# Shaping a nanobody against a helix and loop of 6-phosphogluconolactonase

A protein surface rich in glutamine and glutamate poses an awkward chemical problem: their flexible, polar tips are already well served by water, and a binder has to compensate for any water it displaces. The site here, on 6-phosphogluconolactonase from Chloroflexota, mixes such side chains with a few nonpolar ones where a helix runs into a loop. The binder was a 124-residue nanobody. All structures and binding outcomes below were predicted by computer, and none was measured.

Target sequence: MQNRHISVYSSLDTLSQAAARYVIQVAQEAIVSHGRFTFALSGGNTPKALFKLLAAEPYTSQIDWNLVDIFWSDERCVPPESEDSSYRLAMDTMLSKVPIPASQIHRMHAEEKDRDAASQAYTEEMRRVFGTSGTPAFDLILLGMGPEAHTASLFPHQPSLQERERLVMPVSVPKPPPARLTLTPPVLQAPRHVLFLVTGQDKAEAVKEVIEGARNPDEYPAQLVQPTQGDVTWLFDTAAASQLTHKA

Starting nanobody: QVQLQESGGGLVQTGGSLRLSCKASGRTSSIKIMAWSRQAPGKQREFVASINVRSGEKYYSGSVKGRFTVSRDNAKETVYLQMNDLKPEDSAVYYCAALVKELIGGEPVSNVYWGRGTQVTVSS

Numbering runs sequentially along each chain, with no antibody scheme applied. Each round was built on and compared with the template, meaning the best design up to that point.

## Round 1: S50G

The binder's S50, in CDR2, was hydrogen bonded to the backbone of target S33. With glycine in its place, the design ranked far lower and was dropped. The model could no longer place the nanobody reliably, which suggests that the serine hydroxyl helped anchor it at the end of the helix.

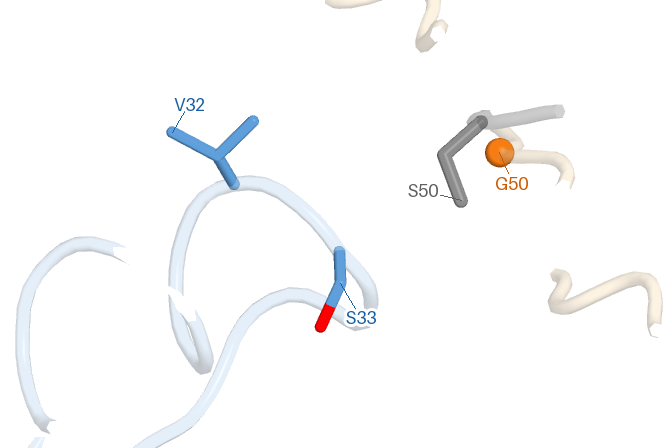
S50G near target V32 and S33, with the old side chain in gray, the new one in orange and target residues in blue. Each close-up shows one of several predicted models, with close polar atoms joined by dashes; the text counts only contacts that most of the models share.

## Round 2: A35I

A35, in CDR1, rested against target V32. Isoleucine left the ranking essentially unchanged, so alanine stayed. The larger side chain reached both V32 and S33 of the target, but the binder's I33 lost its own contact with S33. One contact seems simply to have been traded for another.

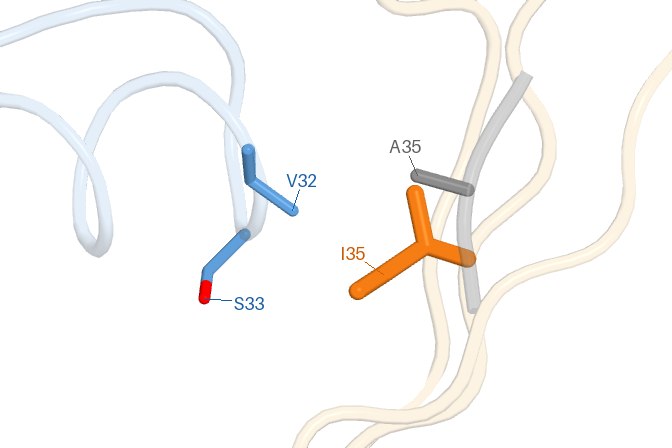
A35I beside target V32 and S33.

## Round 3: E107I

In CDR3, E107 only grazed target S7. Predicted binding was much stronger with isoleucine, and this variant became the template.

I107 lay against target S7 and Y22. Elsewhere, binder F47 picked up target V32, and binder S110 gained both packing and a hydrogen bond with target E29. A nonpolar side chain can cover a tyrosine without the cost of stripping water from a carboxylate, which probably helped the loop settle.

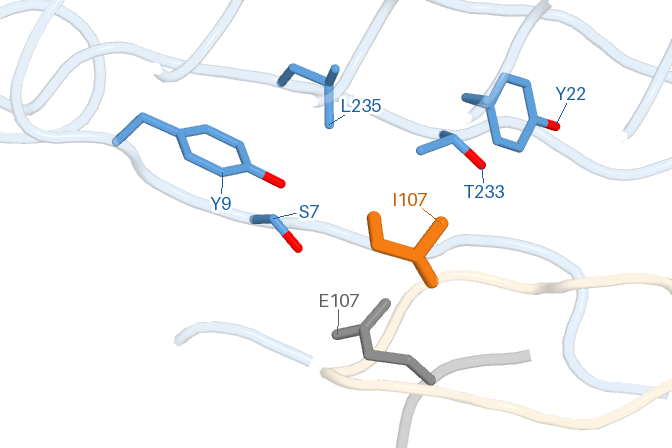
E107I with target S7, Y9, Y22, T233 and L235, the old binder laid onto the new pose.

## Round 4: L103V

L103, also in CDR3, had only a faint contact with target H5. Shortening it to valine made no real difference to the ranking, and the template was retained. Valine brushed H5 just as lightly, while binder A35 sat more firmly against target V32. Position 103 apparently contributed little with either side chain.

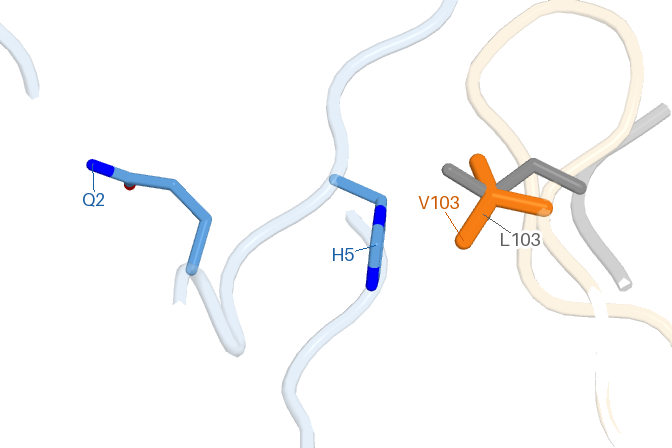
L103V near target Q2 and H5.

## Round 5: G106R

The CDR3 residue G106 made glancing contact with target H5. The modelled interface deteriorated sharply with arginine, which was not kept. R106 merely skimmed A248, the target's C-terminal residue, and binder A35 gained contact with target V32. These contacts do not explain so large a drop. Possibly the loop needed a backbone shape that glycine adopts more easily than other residues.

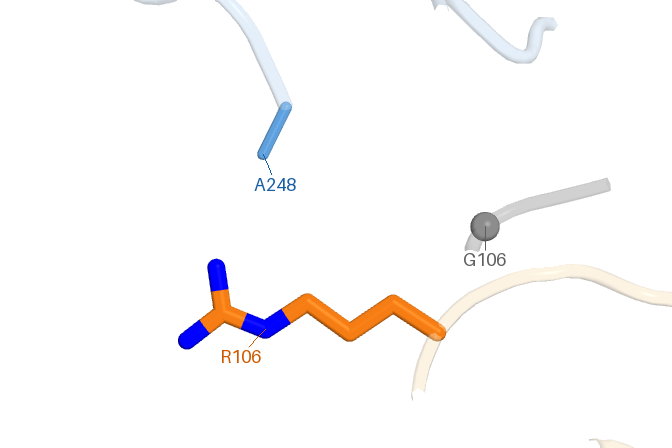
G106R beside target A248.

## Round 6: G106F

The same glycine, at the fringe of target H5, was changed to phenylalanine. This design ranked far worse, and G106 remained.

F106 formed a backbone hydrogen bond to H5 and leaned on target A248. Meanwhile, binder I107 lost target Y22, binder S110 lost its packing with target E29, and binder W114 lost target V32. Since a charged and an aromatic residue had both fared badly, the likely issue was fitting a large side chain into this part of the loop.

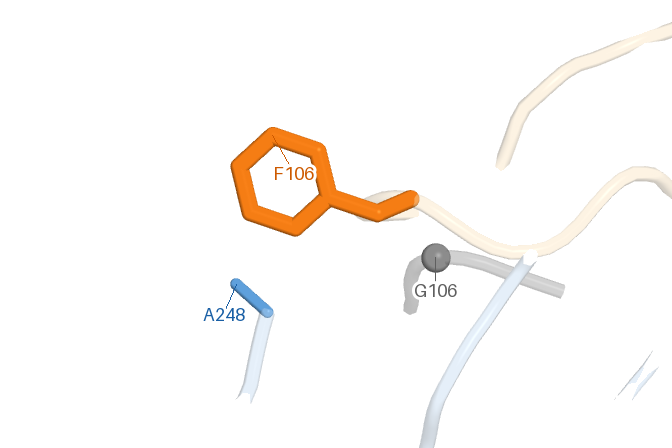
G106F beside target A248.

## Round 7: A35F

In the template, binder A35 was only lightly in touch with target V32. Phenylalanine made predicted binding far weaker and was discarded. No dependable pose emerged. Given that isoleucine had been tolerated, the space facing V32 probably had room for an aliphatic side chain but too little for a rigid ring.

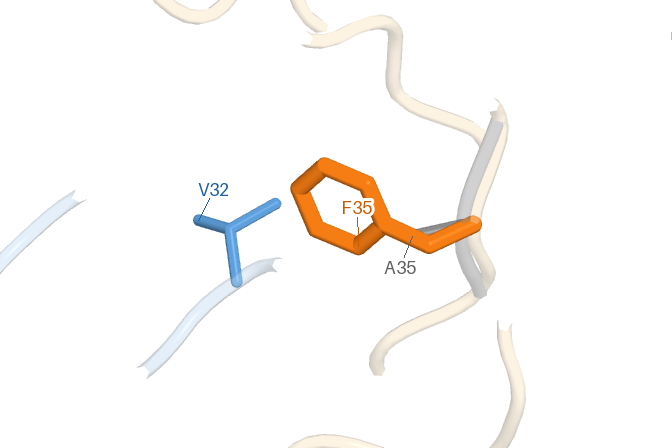
A35F near target V32, with the variant laid onto the earlier design's pose.

## Round 8: P108I

P108, in CDR3, sat against target H5 and made a backbone hydrogen bond to target Q25. The isoleucine variant ranked lower, so proline was retained.

I108 kept only slight contact with those two residues. Binder I107 also came away from target S7 and Y22, and binder F47 from target V32. In this pose, proline's constrained backbone may have held its neighbor I107 in position.

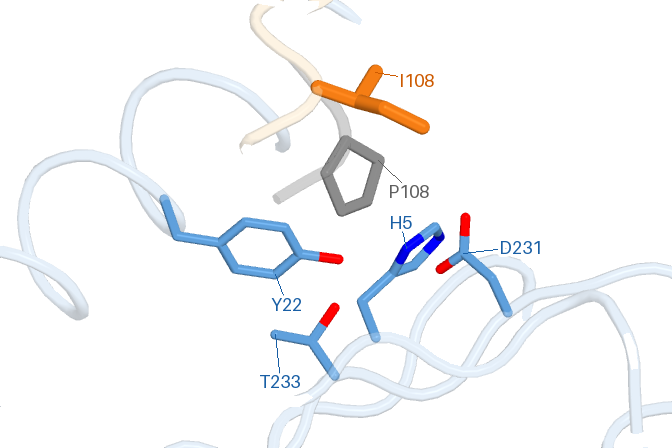
P108I with target H5, Y22, D231 and T233.

## Round 9: L99Q

The binder's L99, near the start of CDR3, lay against target E29. Glutamine caused a large deterioration in the modelled interface and was not carried forward.

Q99 still touched E29 and even hydrogen bonded to its backbone. Binder A35 gained contact with target V32, while binder W114 lost it. The new bond probably could not repay the cost of burying an amide where a hydrocarbon had been.

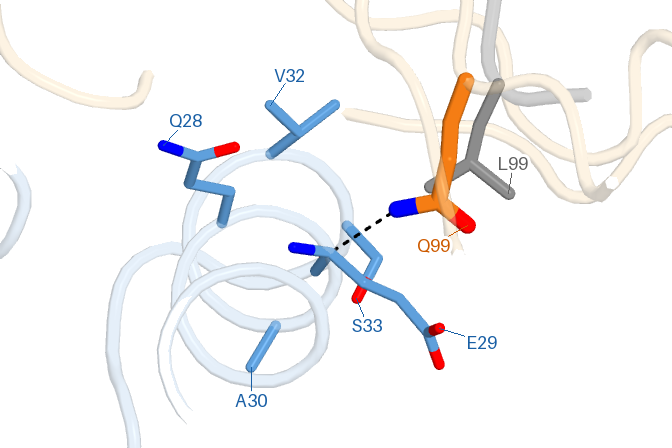
L99Q facing target Q28, E29, A30, V32 and S33.

## Round 10: K32R and K101V

Two binder lysines were replaced together. K32, in CDR1, had no lasting contact with the target, whereas K101, in CDR3, formed a salt bridge with target E29. The double substitution ranked higher and became the template.

R32 likewise made no consistent contact, V101 just reached target Q25, and the nanobody shifted on the target. Binder I33 and A35 gained target V32, and binder Y59 gained target S33. Binder F47 left V32, and I107 left target S7 and Y22. The salt bridge was dispensable in this new arrangement, but neither substitution was tested alone, so the gain cannot be assigned to either.

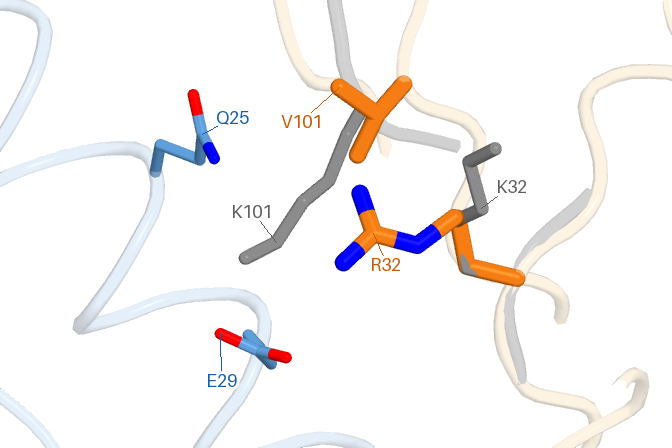
K32R and K101V with target Q25 and E29, the old binder laid onto the new pose.

## Round 11: P108I

In the shifted template, binder P108 had only marginal contact with target Q25. Isoleucine was tried again, and this time the modelled interface improved, making it part of the template.

I108 settled against Q25, as did binder V101. The I107 contacts that proline may have supported in round 8 were already gone, so there was presumably less to lose. The same substitution can have opposite effects in different poses.

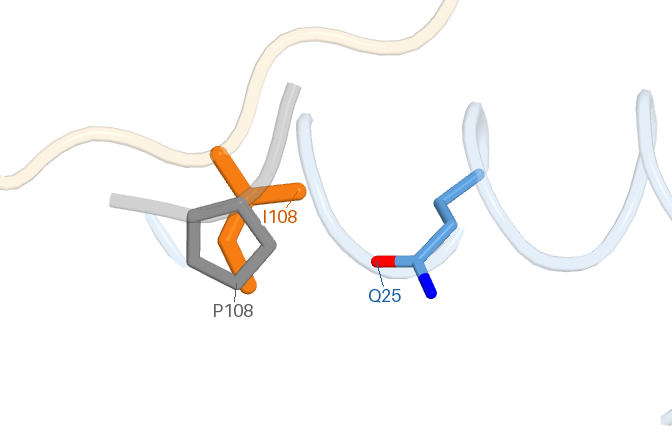
P108I beside target Q25.

## Round 12: I108T

Binder I108, resting on target Q25, was changed to threonine. The two designs ranked about level, and isoleucine was kept. T108 made only light contact with target R21 and Q25, so close packing there did not appear essential. The previous gain may have owed more to removing proline or adding a β-branched residue.

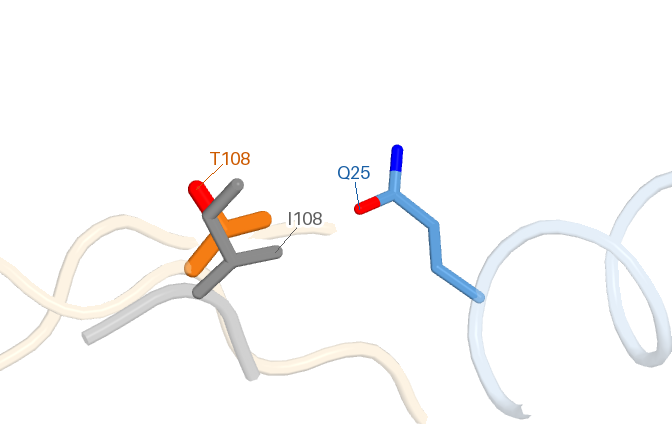
I108T beside target Q25.

## Round 13: L99F

By now, binder L99 touched Q28, E29 and V32 on the target helix. Predicted binding was stronger with phenylalanine, which was carried forward.

F99 kept those contacts and extended to target Q25, while binder V101 lost its hold on that residue. The broad ring probably covered more of V32 and the methylene stems of the glutamines and glutamate. Even polar residues offer nonpolar surface below their tips.

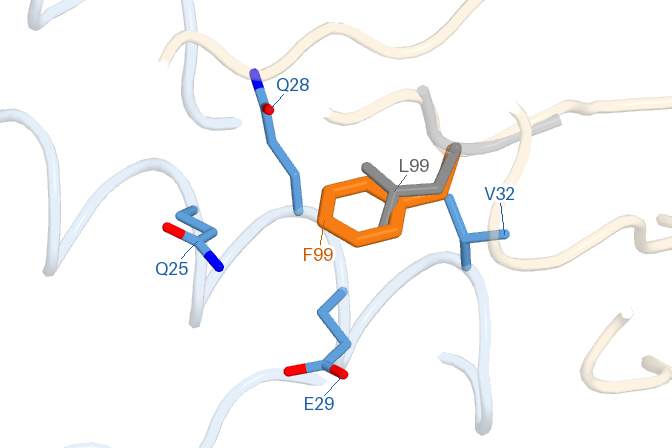
L99F facing target Q25, Q28, E29 and V32.

## Round 14: S110D

S110, in CDR3, lay against target Q25 and hydrogen bonded to target Q28. Aspartate ranked far worse and was set aside.

D110 stayed against Q25, but the bond to Q28 disappeared, along with the backbone hydrogen bond from binder N111 to the same residue. A larger, charged group that cannot donate a hydrogen bond probably disrupted this small network.

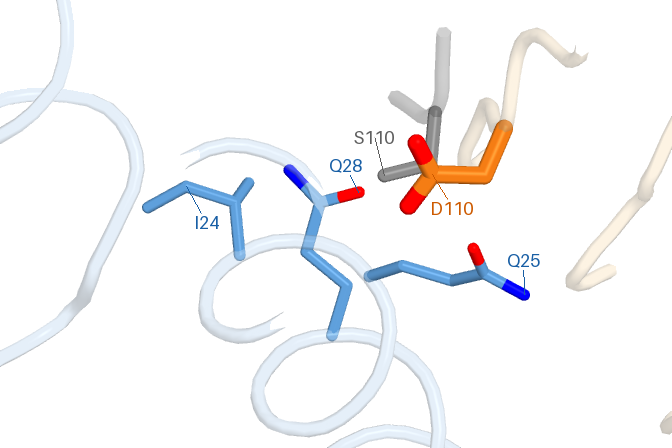
S110D near target I24, Q25 and Q28.

## Round 15: F99K

Binder F99 spanned target Q25, Q28, E29 and V32. With lysine, predicted binding was much weaker, and phenylalanine stayed. The model found no convincing placement for the nanobody, despite the potential for an ion pair with E29. Together with the glutamine result, this suggests that position 99 needed nonpolar bulk more than a polar partner for the helix.

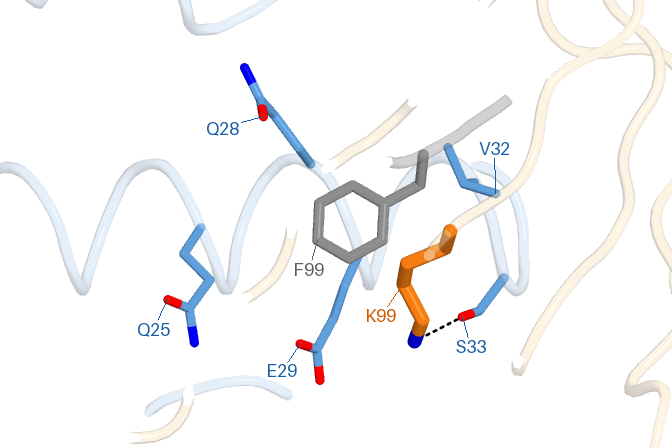
F99K with target Q25, Q28, E29, V32 and S33.

## Round 16: S50D

Binder S50 was nestled against target S33 and still hydrogen bonded to its backbone. The modelled interface deteriorated greatly with aspartate, leaving the template unchanged.

D50 touched S33 without forming the bond. Binder I33 also lost contact with S33, and binder Y59 lost a hydrogen bond to target R192. Glycine and aspartate both lack a hydroxyl, so the simplest inference is that this spot needed a small hydrogen-bond donor, plausibly for a backbone carbonyl.

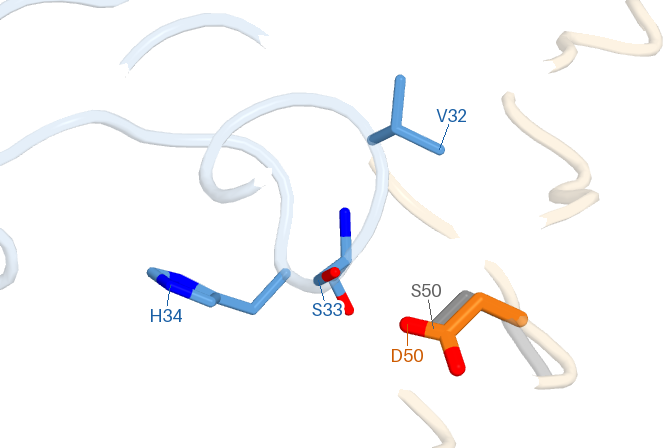
S50D near target V32, S33 and H34.

## What this target wants from a binder

The best design came from round 13 and carried K32R, L99F, K101V, E107I and P108I. It ranked far better than the starting nanobody, and its interface was predicted with confidence.

Final nanobody: QVQLQESGGGLVQTGGSLRLSCKASGRTSSIRIMAWSRQAPGKQREFVASINVRSGEKYYSGSVKGRFTVSRDNAKETVYLQMNDLKPEDSAVYYCAAFVVELIGGIIVSNVYWGRGTQVTVSS

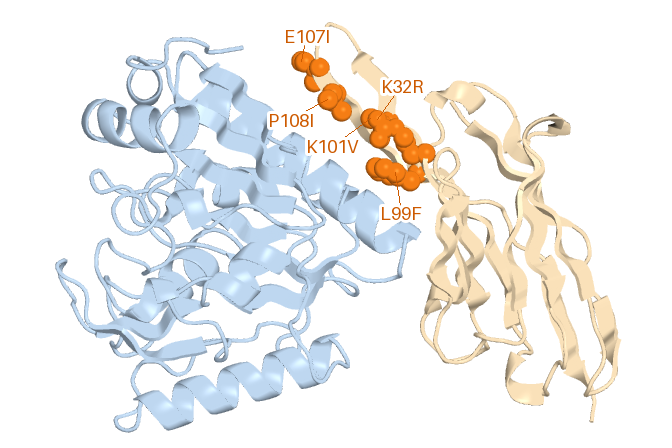
The whole final complex, with the target in pale blue, the binder in pale orange and side chains that differ from the start as orange spheres.

The predictions favor nonpolar cover along the target helix. Binder F99 spanned target Q25, Q28, E29 and V32, with binder I33, A35 and V112 also gathered around V32. Position 99 did best with an aromatic ring, while position 35 accepted alanine or isoleucine. Isoleucine was favored over glutamate at binder position 107 and ended up against target R21. After the pose shifted, position 108 took isoleucine or threonine about equally well.

They also favor small, neutral hydrogen-bonding residues at two anchors: binder S50 for the backbone of target S33, and binder S110 for target Q28, supported by the backbone of binder N111. At the target's loops, binder F47 covered S33, H34 and G35, while binder Y59 lay against H34 and bonded to R192, although neither aromatic was varied.

On the binder, the predictions argue against aspartate at either serine, glycine at 50, glutamine or lysine at 99, a ring at 35, and large replacements for G106. A new hydrogen bond or a possible salt bridge did not by itself make a design rank higher, and the value of a substitution could change once the pose moved.